Researcher: The target is an archaeal DUF4406 domain-containing protein.

Target sequence: MKSVFLAGSRKFFDDIEKSVLVLKNNNINVATAGKWDNTQEDSLESEKSALLRAFKEIDRSDIVYIYAVEGHIGKTVAMEIAYAYARKKELIALHEIEDFSAQALISKVIDISELVEYCK

Starting minibinder: QSEAEALAAMSEDELKEILKEFIENNRDLFGEEFLENIDFDEFSEEFLRDAVFFLSVMREYAAEQGGDSVSQEELNIDFIAAAAFYLQFVLSQ

Modeller: All structures and outcomes here are computed, not measured, with each effect judged by comparing predicted interfaces.

Researcher: The first trial changes the binder's phenylalanine 53 to isoleucine. What does the phenylalanine touch?

Modeller: It lies in helix 4, against the target's Leu44, Glu47, Lys48, Leu51 and Met79. The substitution is expected to hurt, so the starting design remains the template. No reliable bound arrangement emerges, but a smaller, branched side chain probably cannot span this patch as the ring does.

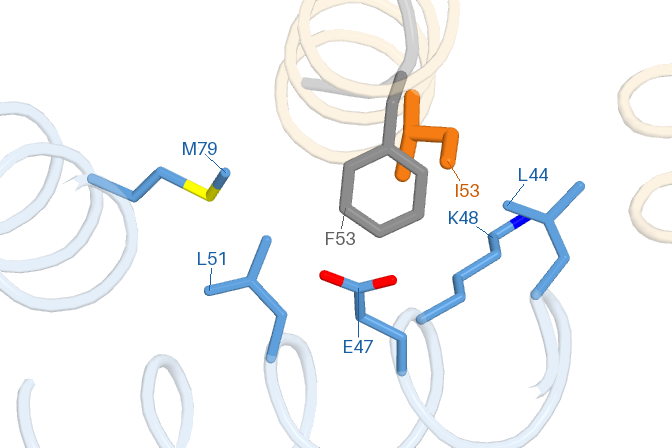
Phenylalanine 53 to isoleucine, with the old side chain gray, the new one orange, and target Leu44, Glu47, Lys48, Leu51 and Met79 blue. Dashes in these pictures mark polar contacts in a single prediction; only those that persist from model to model count as bonds in the text.

Researcher: What about its neighbour, phenylalanine 54 to methionine?

Modeller: Phe54 rests on the target's Met79. This too is expected to hurt, and it leaves the binder's placement uncertain. Methionine is still hydrophobic, so the ring's rigid shape may matter here.

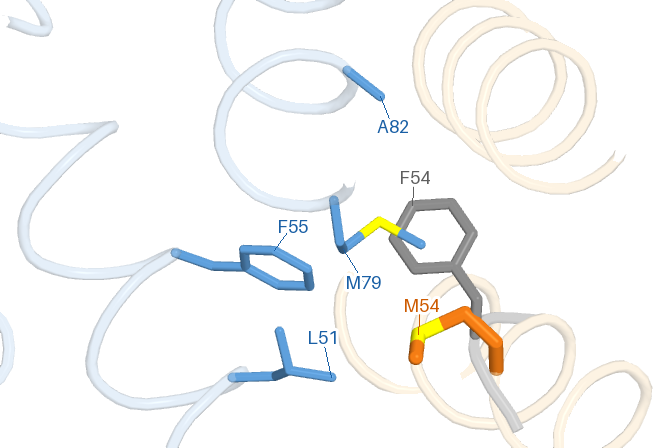
Phenylalanine 54 to methionine, with target Leu51, Phe55, Met79 and Ala82.

Researcher: And phenylalanine 85 to tyrosine, in helix 5?

Modeller: Phe85 meets the target's Ala82, Tyr85 and Leu105. Tyrosine is expected to help, and this design becomes the template. The new ring keeps Ala82 and Tyr85 but trades Leu105 for Ala86. A slightly different seating may suit the surface better, though no hydrogen bond appears for the added hydroxyl.

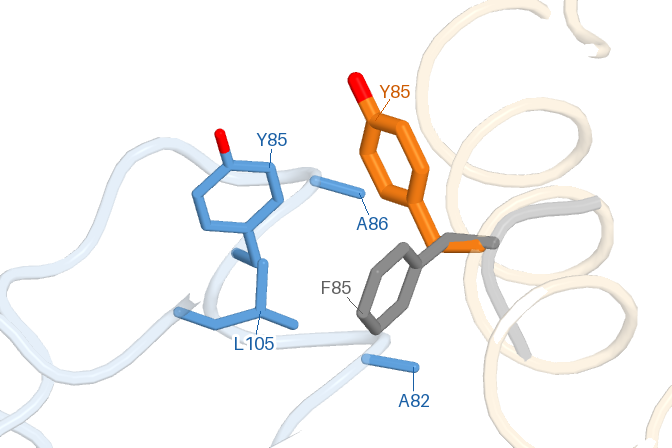
Phenylalanine 85 to tyrosine, with target Ala82, Tyr85, Ala86 and Leu105.

Researcher: Suppose we combine phenylalanine 53 to tyrosine, glutamate 60 to lysine and phenylalanine 89 to tryptophan?

Modeller: Phe53 covers the patch already described. Glu60 forms a salt bridge with the target's Lys48 and touches Leu52, while Phe89 lies against target Ala78, Ser101 and Ala102. The combination is expected to hurt badly and is dropped, with no dependable complex to inspect. Lysine could repel Lys48, and either enlarged ring could crowd its site, but these causes cannot be separated.

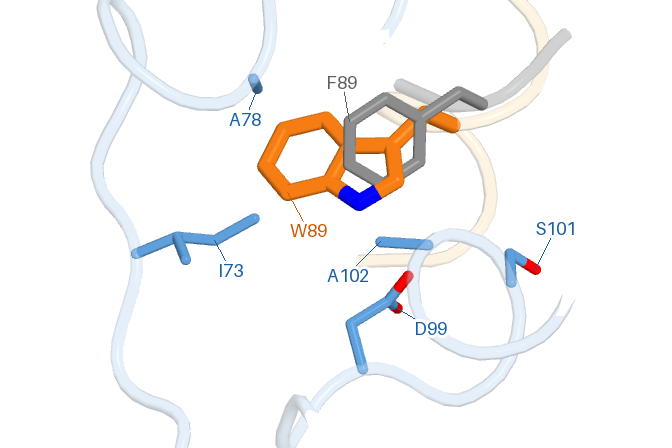
Phenylalanine 89 to tryptophan, with target Ile73, Ala78, Asp99, Ser101 and Ala102.

Researcher: How do alanine 8 to glutamate, serine 69 to aspartate and isoleucine 80 to lysine fare together?

Modeller: They sit in helix 1, a loop and helix 5, and none of the old residues steadily touches the target. The set is expected to help, so all three enter the template. Glu8 now reaches the target's Leu44, presumably with its nonpolar stem, while Asp69 and Lys80 stay clear. Extra packing or a more polar binder surface might contribute, but no single substitution can take the credit.

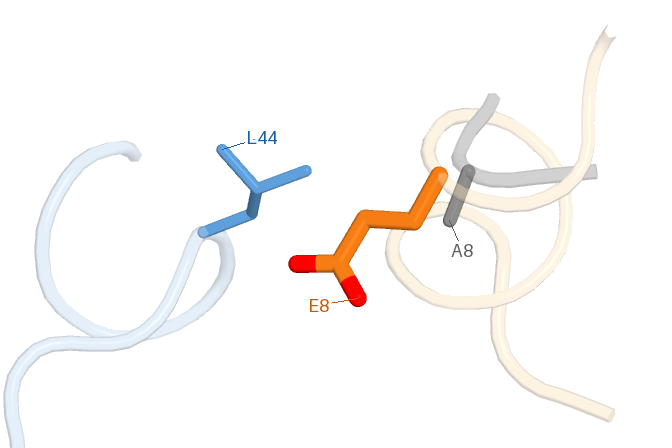
Alanine 8 to glutamate, with target Leu44.

Researcher: Now take isoleucine 18 to valine, aspartate 50 to glycine and aspartate 78 to isoleucine.

Modeller: Ile18, in helix 2, is off the interface. Asp50 in helix 4 forms a salt bridge with the target's Lys75, and Asp78 in helix 5 forms one with its Arg87. This trial is expected to hurt severely, and the template stands. Val18 stays away, Gly50 only grazes Met79, and Ile78 leans on Ala86 and Arg87. Binder Phe53 also loses Leu51, and binder Phe79 loses Tyr83. Removing both charge pairs is a likely cause, and glycine may loosen the helix.

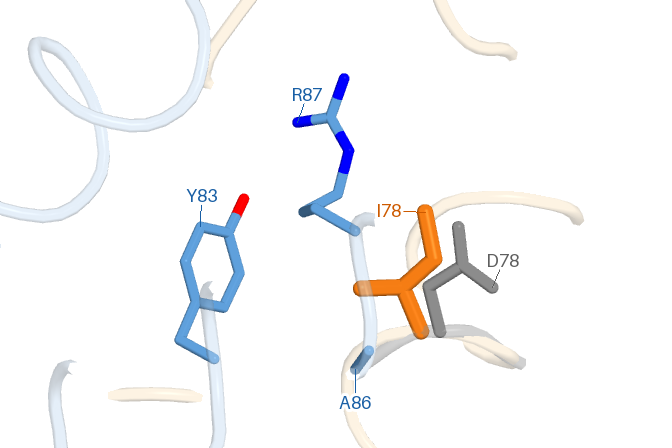
Aspartate 78 to isoleucine, with target Tyr83, Ala86 and Arg87.

Researcher: What happens with glutamate 8 to methionine, aspartate 78 to methionine and phenylalanine 89 to leucine?

Modeller: On the target, Glu8 touches Leu44, Asp78 pairs with Arg87, and Phe89 now sits on Ala82, Ser101 and Leu105. These substitutions are expected to hurt and are not kept. Met8 retains Leu44, Met78 touches Arg87 without a salt bridge, and Leu89 meets Ser101, Ala102 and Leu105. The lost charge, the lost ring or both could be responsible.

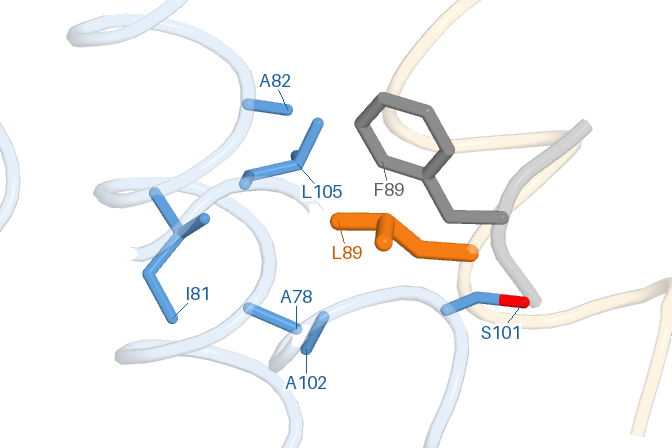
Phenylalanine 89 to leucine, with target Ala78, Ile81, Ala82, Ser101, Ala102 and Leu105.

Researcher: And aspartate 68 to glutamate with aspartate 78 to isoleucine?

Modeller: Asp68 is a loop residue with no steady target contact, and Asp78 has its bridge to Arg87. The pair is expected to hurt a great deal, leaving the template unchanged. Glu68 stays out of contact, while Ile78 lies against target Ala86 and Arg87. Suspicion falls on the missing bridge, though the loop change may contribute.

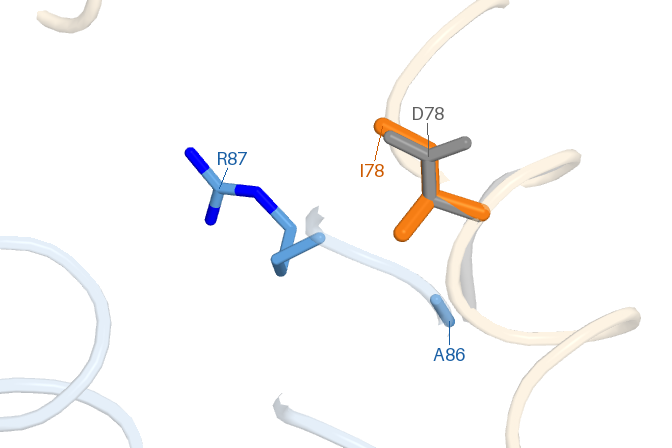
Aspartate 78 to isoleucine, with target Ala86 and Arg87.

Researcher: What does aspartate 78 to isoleucine do alone?

Modeller: This isolates the residue paired with the target's Arg87. By itself the substitution is expected to hurt, so aspartate stays. Ile78 again touches Ala86 and Arg87, and binder Phe89 slips off Leu105. Hydrophobic contact apparently does not make up for a carboxylate facing arginine's positive charge.

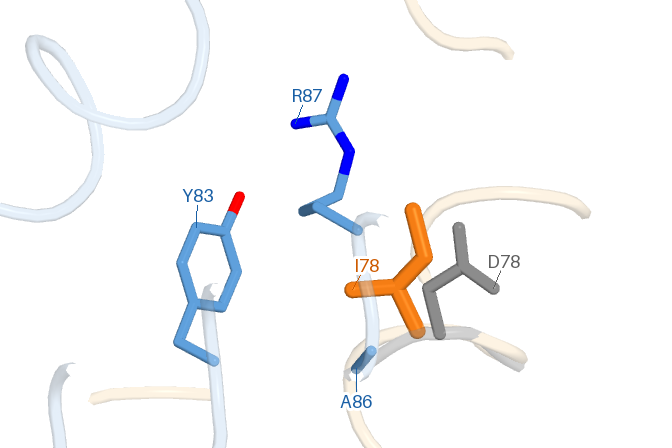
Aspartate 78 to isoleucine, with target Tyr83, Ala86 and Arg87.

Researcher: Consider glutamate 3 to phenylalanine, aspartate 50 to glutamate and aspartate 78 to tyrosine.

Modeller: Glu3, in helix 1, only brushes the target's Lys48, while Asp50 and Asp78 pair with Lys75 and Arg87. Together the changes are expected to hurt, and none is adopted. Phe3 lies on Lys48, both it and Ala4 gain backbone hydrogen bonds to Glu45, and Glu50 preserves the Lys75 bridge. Tyr78 touches Ala86 and Arg87 without a charge pair, while binder Tyr85 loses Ala86 and binder Tyr86 loses Ala78. The losses along helix 5 plausibly outweigh the gains on helix 1.

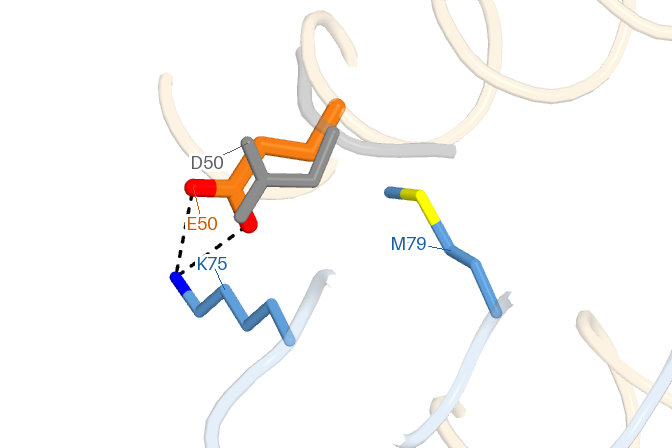
Aspartate 50 to glutamate, with target Lys75 and Met79.

Researcher: How about phenylalanine 54 to isoleucine, phenylalanine 79 to arginine and alanine 81 to valine?

Modeller: Phe54 contacts the target's Phe55 and Met79. In helix 5, Phe79 rests on target Tyr83, and Ala81 just skims Ala86. The trio is expected to hurt heavily and is discarded. The predictions give no trustworthy placement. Losing two rings may strip away hydrophobic packing, which fits the earlier methionine result at 54, but the blame cannot be divided.

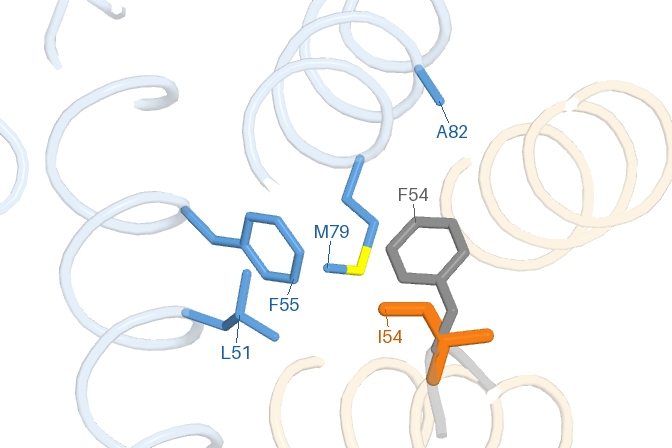
Phenylalanine 54 to isoleucine, with target Leu51, Phe55, Met79 and Ala82.

Researcher: What of aspartate 68 to glutamate with asparagine 76 to glutamate?

Modeller: Neither loop residue Asp68 nor Asn76 in helix 5 holds a steady target contact. This pairing is expected to help, giving a new template. The new glutamates do not touch the target either, but binder Glu74 gains a salt bridge to Arg87, and Leu75 settles against that arginine. Meanwhile, Phe53 loses Leu51, and Tyr61 loses a hydrogen bond to the Lys56 backbone. The effect seems indirect. Glutamate favors helices more than asparagine does and might steady helix 5, though neither substitution is tested alone.

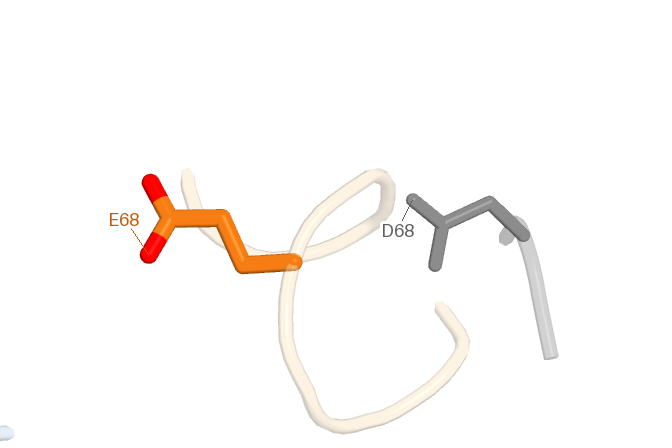
Aspartate 68 to glutamate, with the old binder overlaid on the new pose and no target residue near enough to draw.

Researcher: On that template, what about glycine 31 to proline with aspartate 78 to isoleucine?

Modeller: Gly31 is in a loop without target contact, and Asp78 now shares Arg87 with Glu74 and Leu75. The two substitutions are expected to hurt markedly and are set aside. Pro31 makes no contact. Ile78 touches target Ala86 and Arg87, but Glu74 and Leu75 both let go, suggesting that Asp78 supports the whole cluster. Proline could also strain its loop.

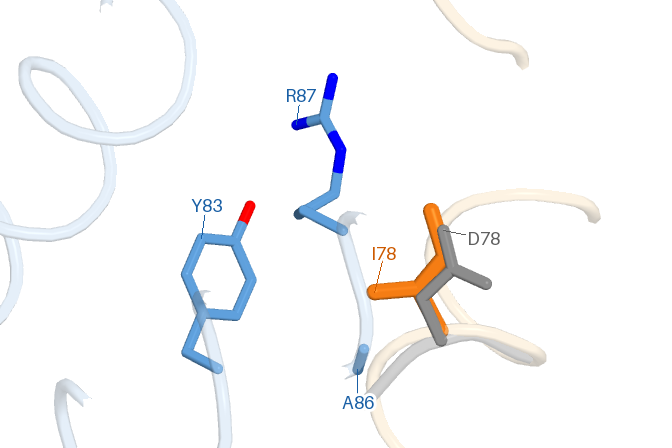
Aspartate 78 to isoleucine, with target Tyr83, Ala86 and Arg87.

Researcher: And leucine 7 to isoleucine, leucine 55 to isoleucine and aspartate 78 to isoleucine?

Modeller: Leu7 in helix 1 touches the target's Leu44, Leu55 in helix 4 has no steady contact, and Asp78 bridges to Arg87. This set is expected to hurt, so the template holds. Ile7 keeps Leu44, Ile55 stays clear, and Ile78 meets Ala86 and Arg87. Glu74 and Leu75 again release Arg87, and binder Tyr85 loses Ala82, which points toward position 78.

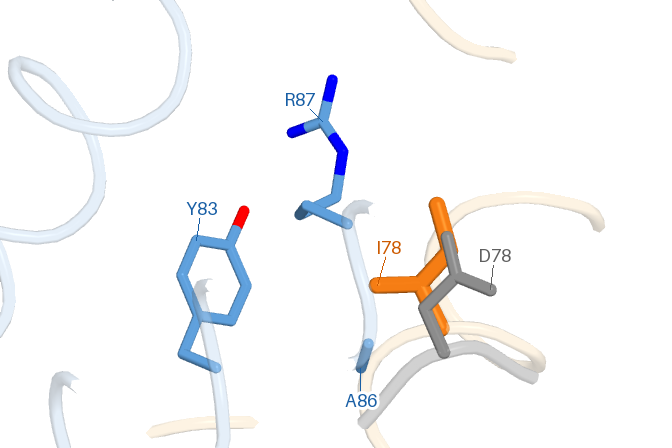
Aspartate 78 to isoleucine, with target Tyr83, Ala86 and Arg87.

Researcher: What does aspartate 78 to isoleucine do alone on this template?

Modeller: Asp78 starts out paired with the target's Arg87, alongside Glu74. Replacing it is expected to hurt greatly, so it is retained. Ile78 touches only Arg87, Glu74 and Leu75 disengage, and binder Tyr85 loses Ala82. The cost is larger than on the earlier template, probably because more of the interface now depends on this aspartate.

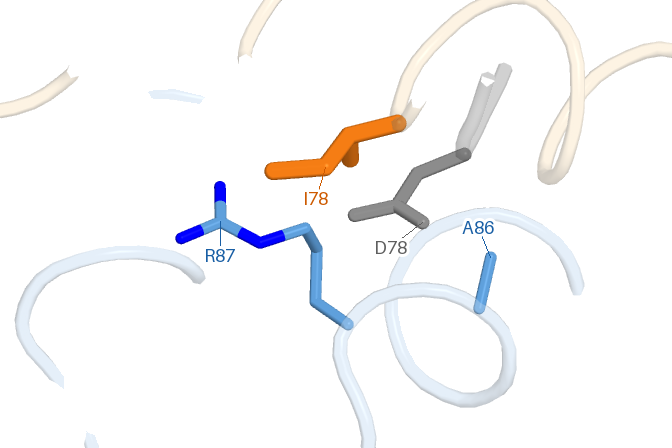
Aspartate 78 to isoleucine, with target Ala86 and Arg87.

Researcher: What about alanine 4 to valine with tyrosine 61 to aspartate?

Modeller: Ala4 in helix 1 touches the target's Leu44 and Glu45. Tyr61 in helix 4 spreads over Leu52, Phe55, Lys56 and Asp59, and hydrogen bonds to Asp59. The pair is expected to hurt substantially and is not carried forward. Val4 keeps the same partners. Asp61 retains Leu52 and hydrogen bonds to Tyr83, but sits near the like-charged Asp59. Binder Phe53 regains Leu51 and Gln93 hydrogen bonds to Asp99, while Glu74 and Leu75 lose Arg87. Lost ring packing and charge repulsion are the likeliest causes, although valine's share is unknown.

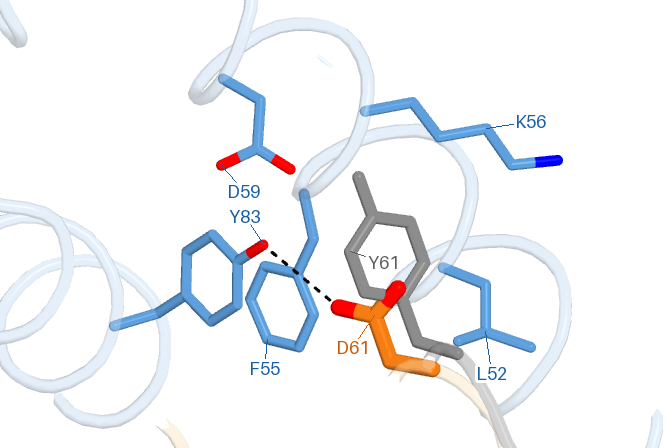
Tyrosine 61 to aspartate, with target Leu52, Phe55, Lys56, Asp59 and Tyr83.

Researcher: Which design is best overall?

Modeller: The current template, which carries Glu8, Glu68, Asp69, Glu76, Lys80 and Tyr85. It is predicted to be far better than the start, with a confidently modelled interface.

Final sequence: QSEAEALEAMSEDELKEILKEFIENNRDLFGEEFLENIDFDEFSEEFLRDAVFFLSVMREYAAEQGGEDVSQEELEIDFKAAAAYYLQFVLSQ

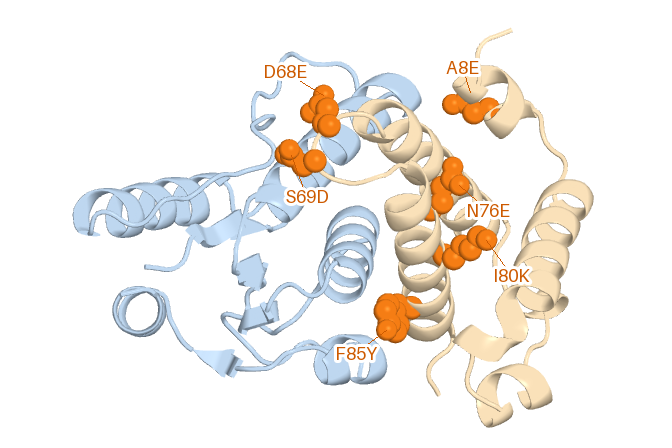
The final complex, with the target pale blue, the binder pale orange and side chains that differ from the start as orange spheres.

Researcher: So what does this target want from a binder?

Modeller: The predictions favor an aromatic, hydrophobic centre with acids at its edges. In helix 4, that means phenylalanines at 53 and 54 around the target's Met79, Val57 and Met58 against Phe55, and Tyr61 reaching Asp59. In helix 5, Tyr85, Tyr86 and Phe89 cover the alanine-rich surface of target Ala78, Ala82, Ala86 and Ala102. Helix 1 adds packing on Leu44.

Binder Asp50 and Glu60 pair with the target's Lys75 and Lys48, while Glu74 and Asp78 pair with Arg87. Charged residues just outside the interface also appear useful, though they are only tested in groups.

The clearest things to avoid are isoleucine at 53, methionine at 54 and an uncharged replacement for Asp78. Combined trials also caution against lysine facing Lys48 and an acid facing Asp59.